Reading an antibody interface, mutation by mutation

The starting design is an antibody Fv, with a heavy chain (HC) and a light chain (LC), set against a mostly helical patch on a Longimicrobium transcriptional regulator with an XRE-family HTH domain. All structures and binding effects here are computed, not measured.

Target: MARYDPDPPFGAVLRRLRTDRRFTIEEAAQRGGVTANYLGDVERGQRNPTMKVVARILAGLQVSWTQFAELLDNSPEQKAP

Starting design: VH: EVQLQQSGPELVRPGASMKISCKASGYTSSLSFMNWVKQSHGKNLEWIGLIIPTLGVASYNQKFKGKATLTVDKSSSTAYMELLSLTSEDSAVYYCARRIRDKKKKVYYMYWGQGTTLTVSS VL: QAVVTQESALTTSPGETVTLTCRSSTGAVTTSNYVNWVQEKPDHLFTGLIGGTSYRMPGVPARFSGSLIGDKAALTITGAQTEDEAIYFCALRYGDPLVFGGGTKLTVL

Co-folded model of the target and the binder:
């Protein structure tokens, strides 16, 4: 699996990280330098962001790569592409 | 069984570059974190950085930015650390240390490579 | 930058219980630091003992246990054996960075 896949809970993990920190979609999008519509689509699994975009979103949420990766690892098992 | 095998000891001249390999056995699709650690003077341990192979991202100790570059080749389950512009201060033992989730306990354990001795002759 | 502090040396005897500690300069050690304990034996042989603060790695003898005691992480060896003579490091995670203690030389006489 070489790239982000909407079947994995990537968007769900980002939503969990955002809501745990009590940010609205609008606040998180502003802090990450993306539009609210774009972030919403990412959270719903309807967009596949680049790792550069993910980095900006995580920085805006004050979340480390390790925290993000561990939540991905703890999510329900996903099908291989 | 998680096992890490590092490339052998190296003797290099000042100013050279070199790359240390760390091959992981027990490949899985599971997320893992490959850490790199420097041991100077036989005791002092310094974290160099980590790479997350499934995401293709690396995070570095500020002290080692510009000195170390971390990469992976997922097809061969091999991580690499390249050290640039070597000086005698880079002489040390270097370890890869893989942090990976145990399937049963669902906690992360850290498994260590055997170490790679680097000697930079002055 | 966080500093992780361990006893420099401890001496014990076979059959005794000994506790090694690991303190963070930033405050109390918590489960969010994902404490790891690792044993170093001669010729740079590193063996992981404890992950996730208290979880023994496969193959590690039951006499090794990890815990949080007060503000510190602790490695307890219940019934020390002569082969336990080694250097013990703790490592604390602070997000992405991993910070090692200076190591405790344990002597078993």
């Amino acid at each position: 699996m070489a790239r982000y896949d909407p079947d994995p809970p990537f968007g769900a993990v980002l939503r969990r990280l955002r809501t745990d920190r009590r940010f609205t979609i609008e606040e998180a999008a502003q802090r990450g330098g993306v539009t609210a519509n774009y972030l919403g689509d990412v959270e719903r699994g309807q967009r596949n962001p680049t790792m550069k975009v993910v980095a900006r979103i995580l920085a805006g949420l004050q979340v480390s790569w390790t925290q993000f990766a561990e939540l991905l690892d703890n999510s329900p098992e996903q099908k291989a592409p | 069984e998680v096992q890490l095998q590092q490339s052998g000891p190296e003797l290099v001249r000042p100013g050279a570059s070199m790359k240390i390999s760390c091959k992981a056995s027990g490949y899985t699709s599971s997320l893992s974190f490959m850490n790199w650690v420097k041991q100077s003077h036989g005791k002092n341990l310094e974290w160099i950085g980590l790479i997350i192979p499934t995401l293709g991202v690396a995070s570095y100790n500020q002290k080692f930015k510009g000195k170390a570059t971390l990469t992976v080749d997922k097809s061969s389950s091999t991580a690499y650390m390249e050290l640039l512009s070597l000086t005698s201060e880079d002489s040390a033992v270097y370890y890869c240390a893989r942090r990976i989730r145990d399937k049963k306990k669902k906690v992360y354990y850290m498994y260590w490579g055997q170490g790679t001795t680097l000697t930079v002759s002055s | 930058q966080a500093v992780v502090t361990q006893e420099s040396a401890l001496t014990t005897s076979p059959g005794e219980t000994v506790t090694l500690t690991c303190r963070s300069s930033t405050g109390a050690v918590t489960t969010s630091n994902y404490v790891n304990w690792v044993q170093e034996k001669p010729d740079h042989l590193f063996t992981g003992l404890i992950g996730g603060t208290s979880y023994r790695m496969p193959g590690v003898p039951a006499r090794f246990s990890g815990s949080l005691i007060g503000d510190k992480a602790a490695l307890t060896i219940t019934g020390a054996q002569t082969e336990d003579e080694a250097i013990y490091f703790c490592a604390l995670r602070y997000g992405d960075p991993l910070v090692f203690g200076g190591g405790t030389k344990l002597t078993v006489l």

Numbering runs sequentially along each chain, and residues without an HC or LC label belong to the target. HC Ile52, Leu55 and Val57 cover a hydrophobic patch formed by Met51, Trp65, Phe68 and Ala69. HC Leu31 and Phe33 lie along the helix from Thr66 to Asp73. HC Arg99 forms a salt bridge with Glu70, while HC Tyr108 and Arg101 hydrogen-bond to Asp73 and Asn74, respectively. LC Arg93 and Asp96 meet Thr66.

Round 1. Q: How do HC tyrosine 108 to serine, LC glycine 95 to threonine and LC aspartate 96 to phenylalanine affect complex formation?
A: It is predicted to be strongly disfavoured, and the starting design stays. No reliable pose emerges. Losing the hydrogen bonds from HC Tyr108 to Asp73 and LC Asp96 to Thr66 may contribute, but the mutations cannot be separated.

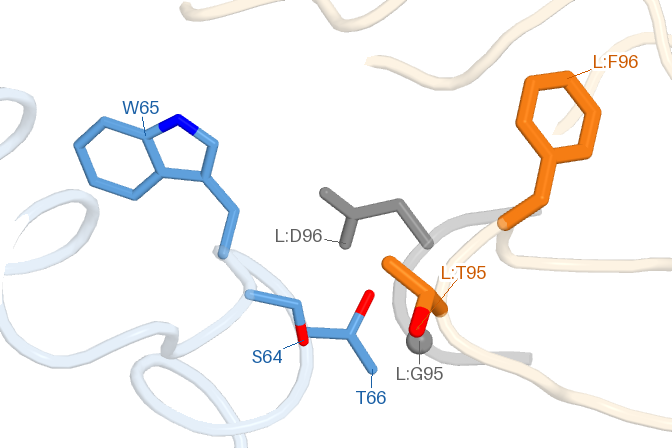
LC aspartate 96 to phenylalanine and glycine 95 to threonine are overlaid on the earlier pose near Ser64, Trp65 and Thr66, with old side chains gray, new ones orange and target residues blue. The close-ups each come from a single predicted structure, whose polar contacts are dashed; a bond that most other predictions lack is treated as absent in the text.

Round 2. Q: Do HC isoleucine 52 to leucine, valine 57 to glycine and tyrosine 108 to phenylalanine bring stronger binding than the incumbent's?
A: No, predicted binding weakens sharply. The variant cannot be placed with confidence. Glycine removes the side chain touching Met51 and Trp65, leucine reshapes another beside Trp65, and phenylalanine lacks a hydroxyl for Asp73. Any of these could matter.

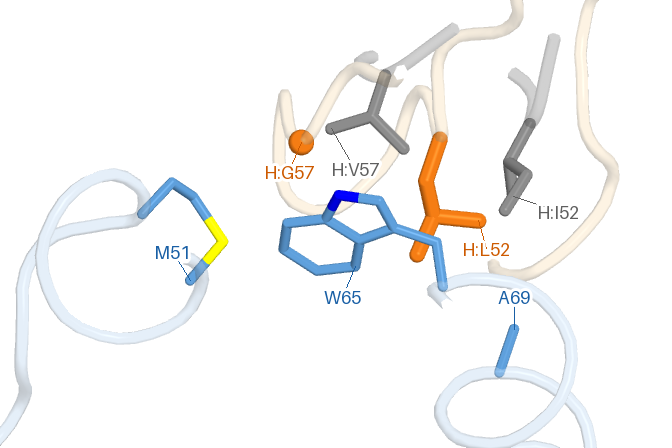
HC valine 57 to glycine and isoleucine 52 to leucine appear with Met51, Trp65 and Ala69.

Round 3. Q: Is the variant with HC leucine 31 to proline, phenylalanine 33 to tyrosine and arginine 101 to glutamine going to bind worse?
A: No, it is predicted to bind better and becomes the incumbent. HC Tyr33 still rests on Ala69 and Glu70, adding hydrogen bonds to their backbone and to Asp73. HC Pro31 touches Asp73 but leaves Ala69, and HC Gln101 preserves the bond to Asn74. The new hydroxyl plausibly helps, though the gain belongs to the group.

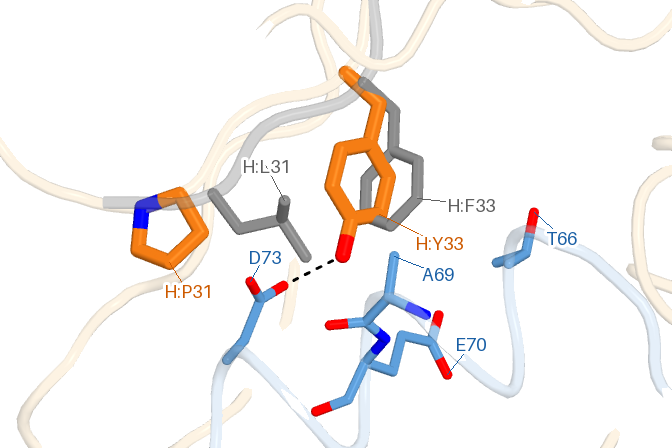
HC phenylalanine 33 to tyrosine and leucine 31 to proline appear with Thr66, Ala69, Glu70 and Asp73.

Round 4. Q: What does HC proline 31 to leucine do to complex formation?
A: It is predicted to be disfavoured, so proline stays. Leucine regains Ala69, but the losses include the bond from HC Tyr33 to Asp73. Proline's rigid backbone may help position that nearby tyrosine.

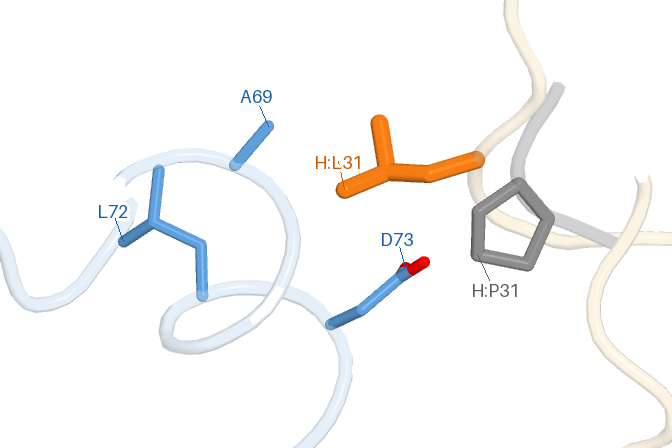
HC proline 31 to leucine appears with Ala69, Leu72 and Asp73.

Round 5. Q: Do HC proline 31 to lysine, HC tyrosine 33 to tryptophan and LC glycine 95 to asparagine strengthen binding?
A: No, modelled binding weakens greatly. HC Trp33 lies on the helix without tyrosine's hydrogen bonds, and HC Lys31 only grazes Asp73. A backbone hydrogen bond between LC Asn95 and Ser64 and a salt bridge from HC Arg99 to Asp73 apparently fail to compensate.

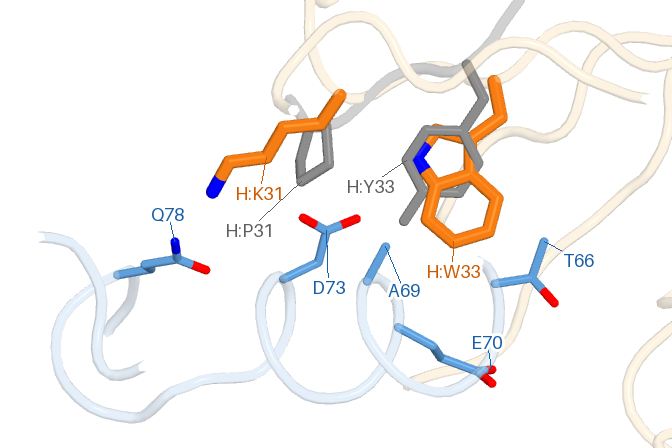
HC tyrosine 33 to tryptophan and proline 31 to lysine appear with Thr66, Ala69, Glu70 and Asp73.

Round 6. Q: Is the HC valine 57 to tyrosine variant going to bind worse?
A: Yes, far worse, by prediction. Tyrosine gains a hydrogen bond to Trp65 but loses Met51. Compact, nonpolar valine seems to fit this patch better than a long ring.

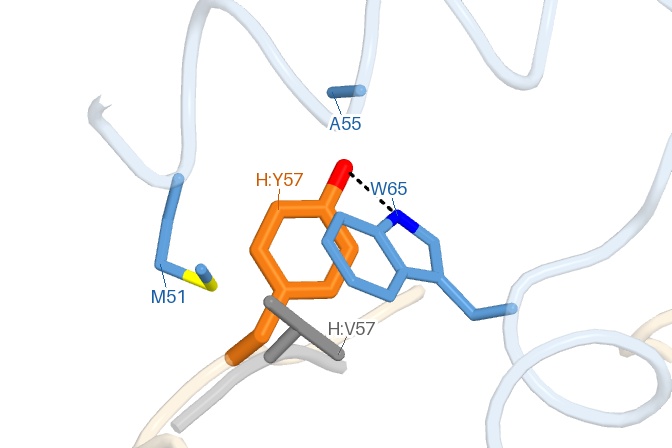
HC valine 57 to tyrosine appears with Met51, Ala55 and Trp65.

Round 7. Q: How do HC leucine 55 to aspartate, HC tyrosine 108 to phenylalanine and LC glycine 95 to asparagine affect complex formation?
A: It is predicted to be heavily disfavoured, with no trustworthy pose. In the incumbent, HC Leu55 nestles against Phe10, Trp65, Phe68 and Ala69. Burying a charge there is probably costly, although the other mutations may share the blame.

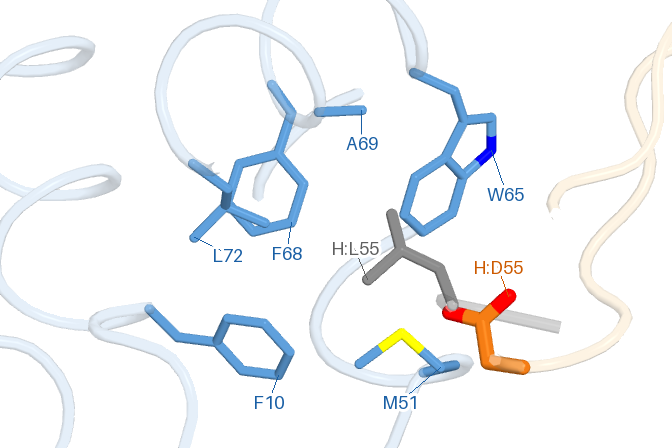
HC leucine 55 to aspartate is overlaid on the earlier pose near Phe10, Trp65, Phe68 and Ala69.

Round 8. Q: Does LC tyrosine 34 to valine bring stronger binding than the incumbent's?
A: No, computed binding weakens. Tyrosine only brushes Glu70, and valine makes no lasting contact. HC Tyr33 also loses its bond to the Glu70 backbone, and LC Arg93 its packing against Thr66, so the ring may support its neighbours.

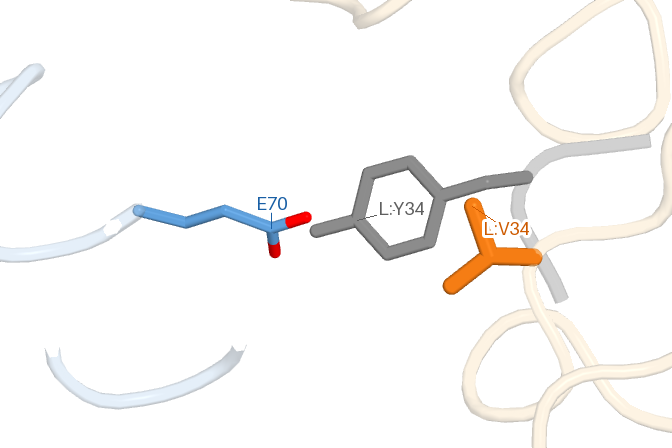
LC tyrosine 34 to valine appears with Glu70.

Round 9. Q: Is the HC serine 29 to lysine variant going to bind worse?
A: No, it is expected to bind about equally, and the incumbent stays. Neither side chain holds a contact with the target.

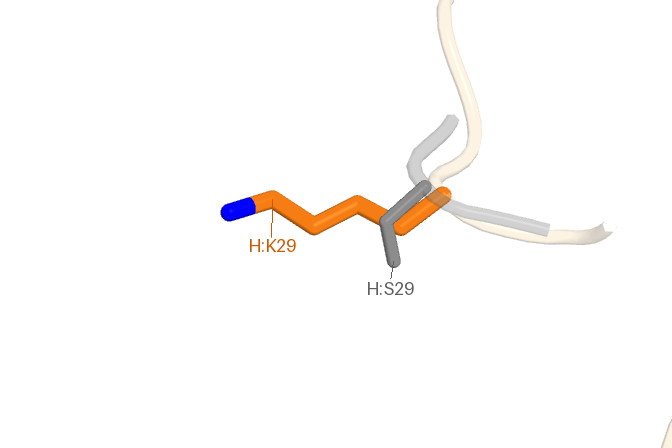
HC serine 29 to lysine appears with no target residue nearby.

Round 10. Q: What does HC methionine 34 to aspartate do to complex formation?
A: It is predicted to be favoured, giving a new incumbent. Neither residue engages the target steadily, but neighbouring HC Tyr33 gains packing against Thr66. A small loop adjustment is possible, though direct contacts do not explain the gain.

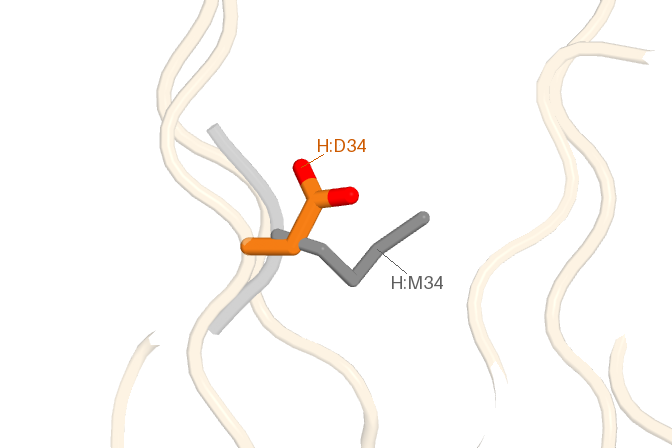
HC methionine 34 to aspartate appears with no target residue nearby.

Round 11. Q: Does LC arginine 93 to asparagine strengthen binding?
A: No, predicted binding weakens greatly. Arginine leans on Thr66 and pairs with Glu70, whereas asparagine scarcely reaches Thr66. HC Tyr33 also loses Thr66, so the cost may involve disturbed neighbours.

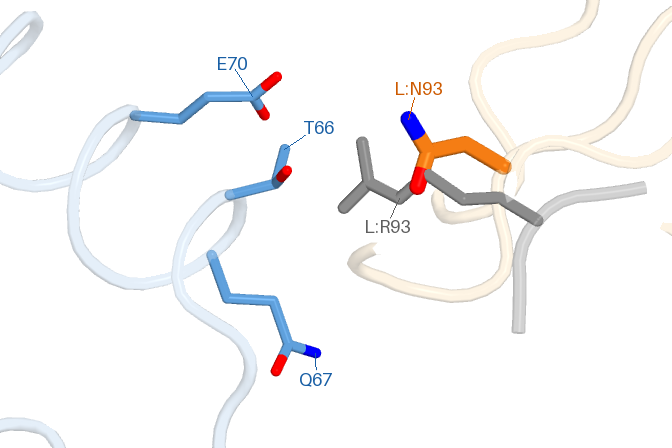
LC arginine 93 to asparagine appears with Thr66, Gln67 and Glu70.

Round 12. Q: Is the HC serine 30 to threonine variant going to bind worse?
A: No, about equally in the prediction, so serine stays. Neither residue has a stable target contact, which probably leaves the added methyl group little to do.

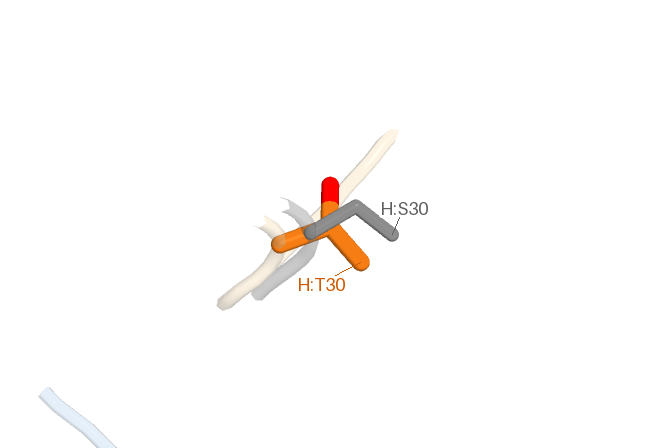
HC serine 30 to threonine appears with no target residue nearby.

Round 13. Q: How does HC leucine 50 to glutamate affect complex formation?
A: It is predicted to be strongly disfavoured. Leucine lightly touches Thr66, while glutamate forms salt bridges with Arg15 and Arg44 in a shifted pose. HC Tyr33 and LC Arg93 lose Thr66, and HC Leu55 loses Phe10. The new charge pairs seem to come at the expense of the original fit.

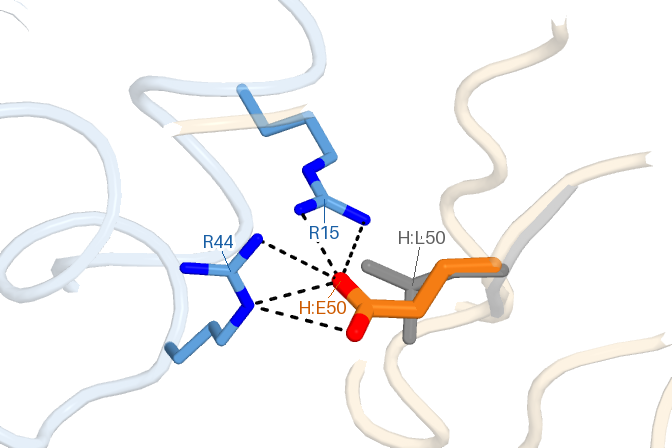
HC leucine 50 to glutamate appears with Arg15 and Arg44, the old binder overlaid on the new pose.

Round 14. Q: Does HC tyrosine 33 to threonine bring stronger binding than the incumbent's?
A: No, modelled binding weakens. Threonine merely skims Thr66, giving up the packing and hydrogen bonds along Ala69, Glu70 and Asp73. It has a hydroxyl too, but presumably lacks the reach.

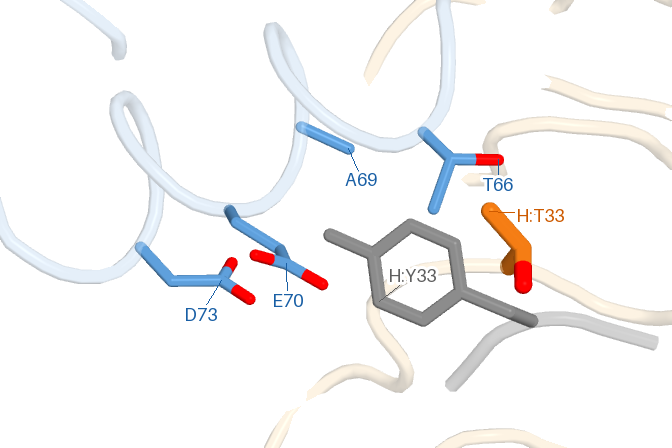
HC tyrosine 33 to threonine appears with Thr66, Ala69, Glu70 and Asp73.

Round 15. Q: Is the variant with HC serine 30 to threonine, proline 31 to leucine and glutamine 101 to arginine going to bind worse?
A: Yes, it is predicted to bind worse. HC Thr30 stays clear of the target, HC Leu31 still touches Asp73 and HC Arg101 still bonds to Asn74, so the contacts offer no explanation. The result does agree with the preference for proline in round 4.

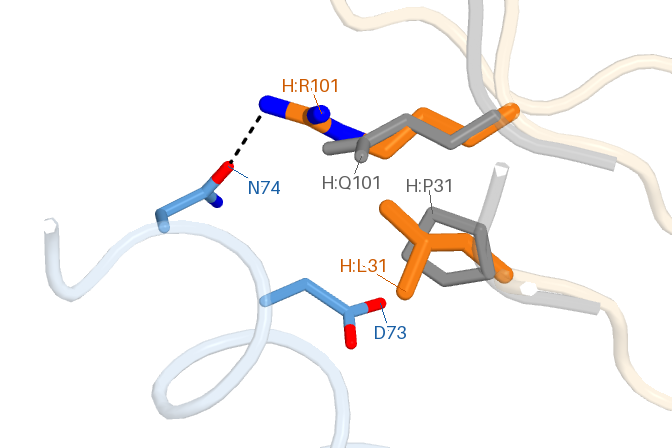
HC glutamine 101 to arginine and proline 31 to leucine appear with Asp73 and Asn74.

Round 16. Q: What does LC arginine 93 to glutamine do to complex formation?
A: It is predicted to be essentially unaffected, and arginine stays. Like asparagine, glutamine loses the Glu70 salt bridge and hardly touches Thr66, so that bridge looks dispensable. Here HC Tyr33 keeps Thr66, which may explain the difference between the two amides.

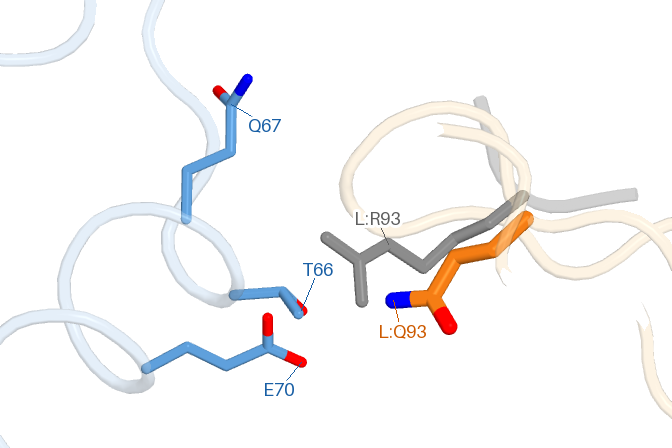
LC arginine 93 to glutamine appears with Thr66, Gln67 and Glu70.

The best design is the incumbent from round 10, carrying HC Pro31, Tyr33, Asp34 and Gln101. It is predicted to bind far better than the start, with a confidently modelled interface.

Final design: VH: EVQLQQSGPELVRPGASMKISCKASGYTSSPSYDNWVKQSHGKNLEWIGLIIPTLGVASYNQKFKGKATLTVDKSSSTAYMELLSLTSEDSAVYYCARRIQDKKKKVYYMYWGQGTTLTVSS VL: QAVVTQESALTTSPGETVTLTCRSSTGAVTTSNYVNWVQEKPDHLFTGLIGGTSYRMPGVPARFSGSLIGDKAALTITGAQTEDEAIYFCALRYGDPLVFGGGTKLTVL

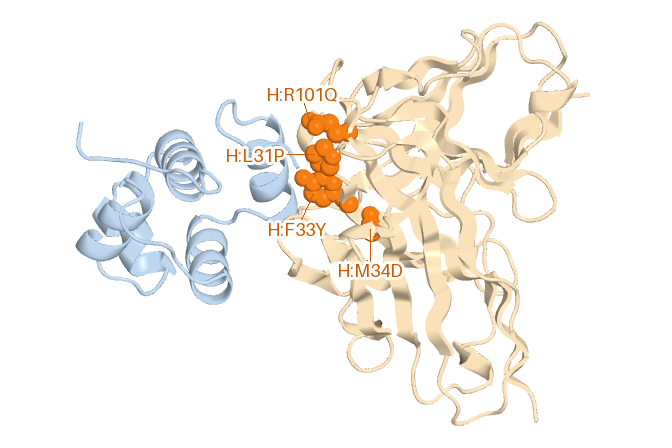
The whole final complex shows the target in pale blue, the binder in pale orange and the side chains that differ from the start as orange spheres.

What does this target want from a binder? Along Thr66 to Asp73, the predictions favour a ring with a hydrogen-bonding tip, HC Tyr33, accompanied by rigid HC Pro31 and, for unclear reasons, HC Asp34. Around Trp65 they favour aliphatic side chains at HC 52, 55 and 57, though only HC 57 is tested alone. The best design also keeps polar partners: HC Arg99 for Glu70, HC Tyr108 for Asp73, HC Gln101 for Asn74 and LC Asp96 for Thr66, none with its contribution isolated. LC 34 prefers tyrosine to valine, and LC 93 accepts arginine or glutamine.

The predictions disfavour threonine at HC 33, a bulky ring at HC 57, the shorter asparagine at LC 93, and negative charge at HC 50 and probably HC 55. They favour preserving the existing packing over trading it for a new hydrogen bond or salt bridge.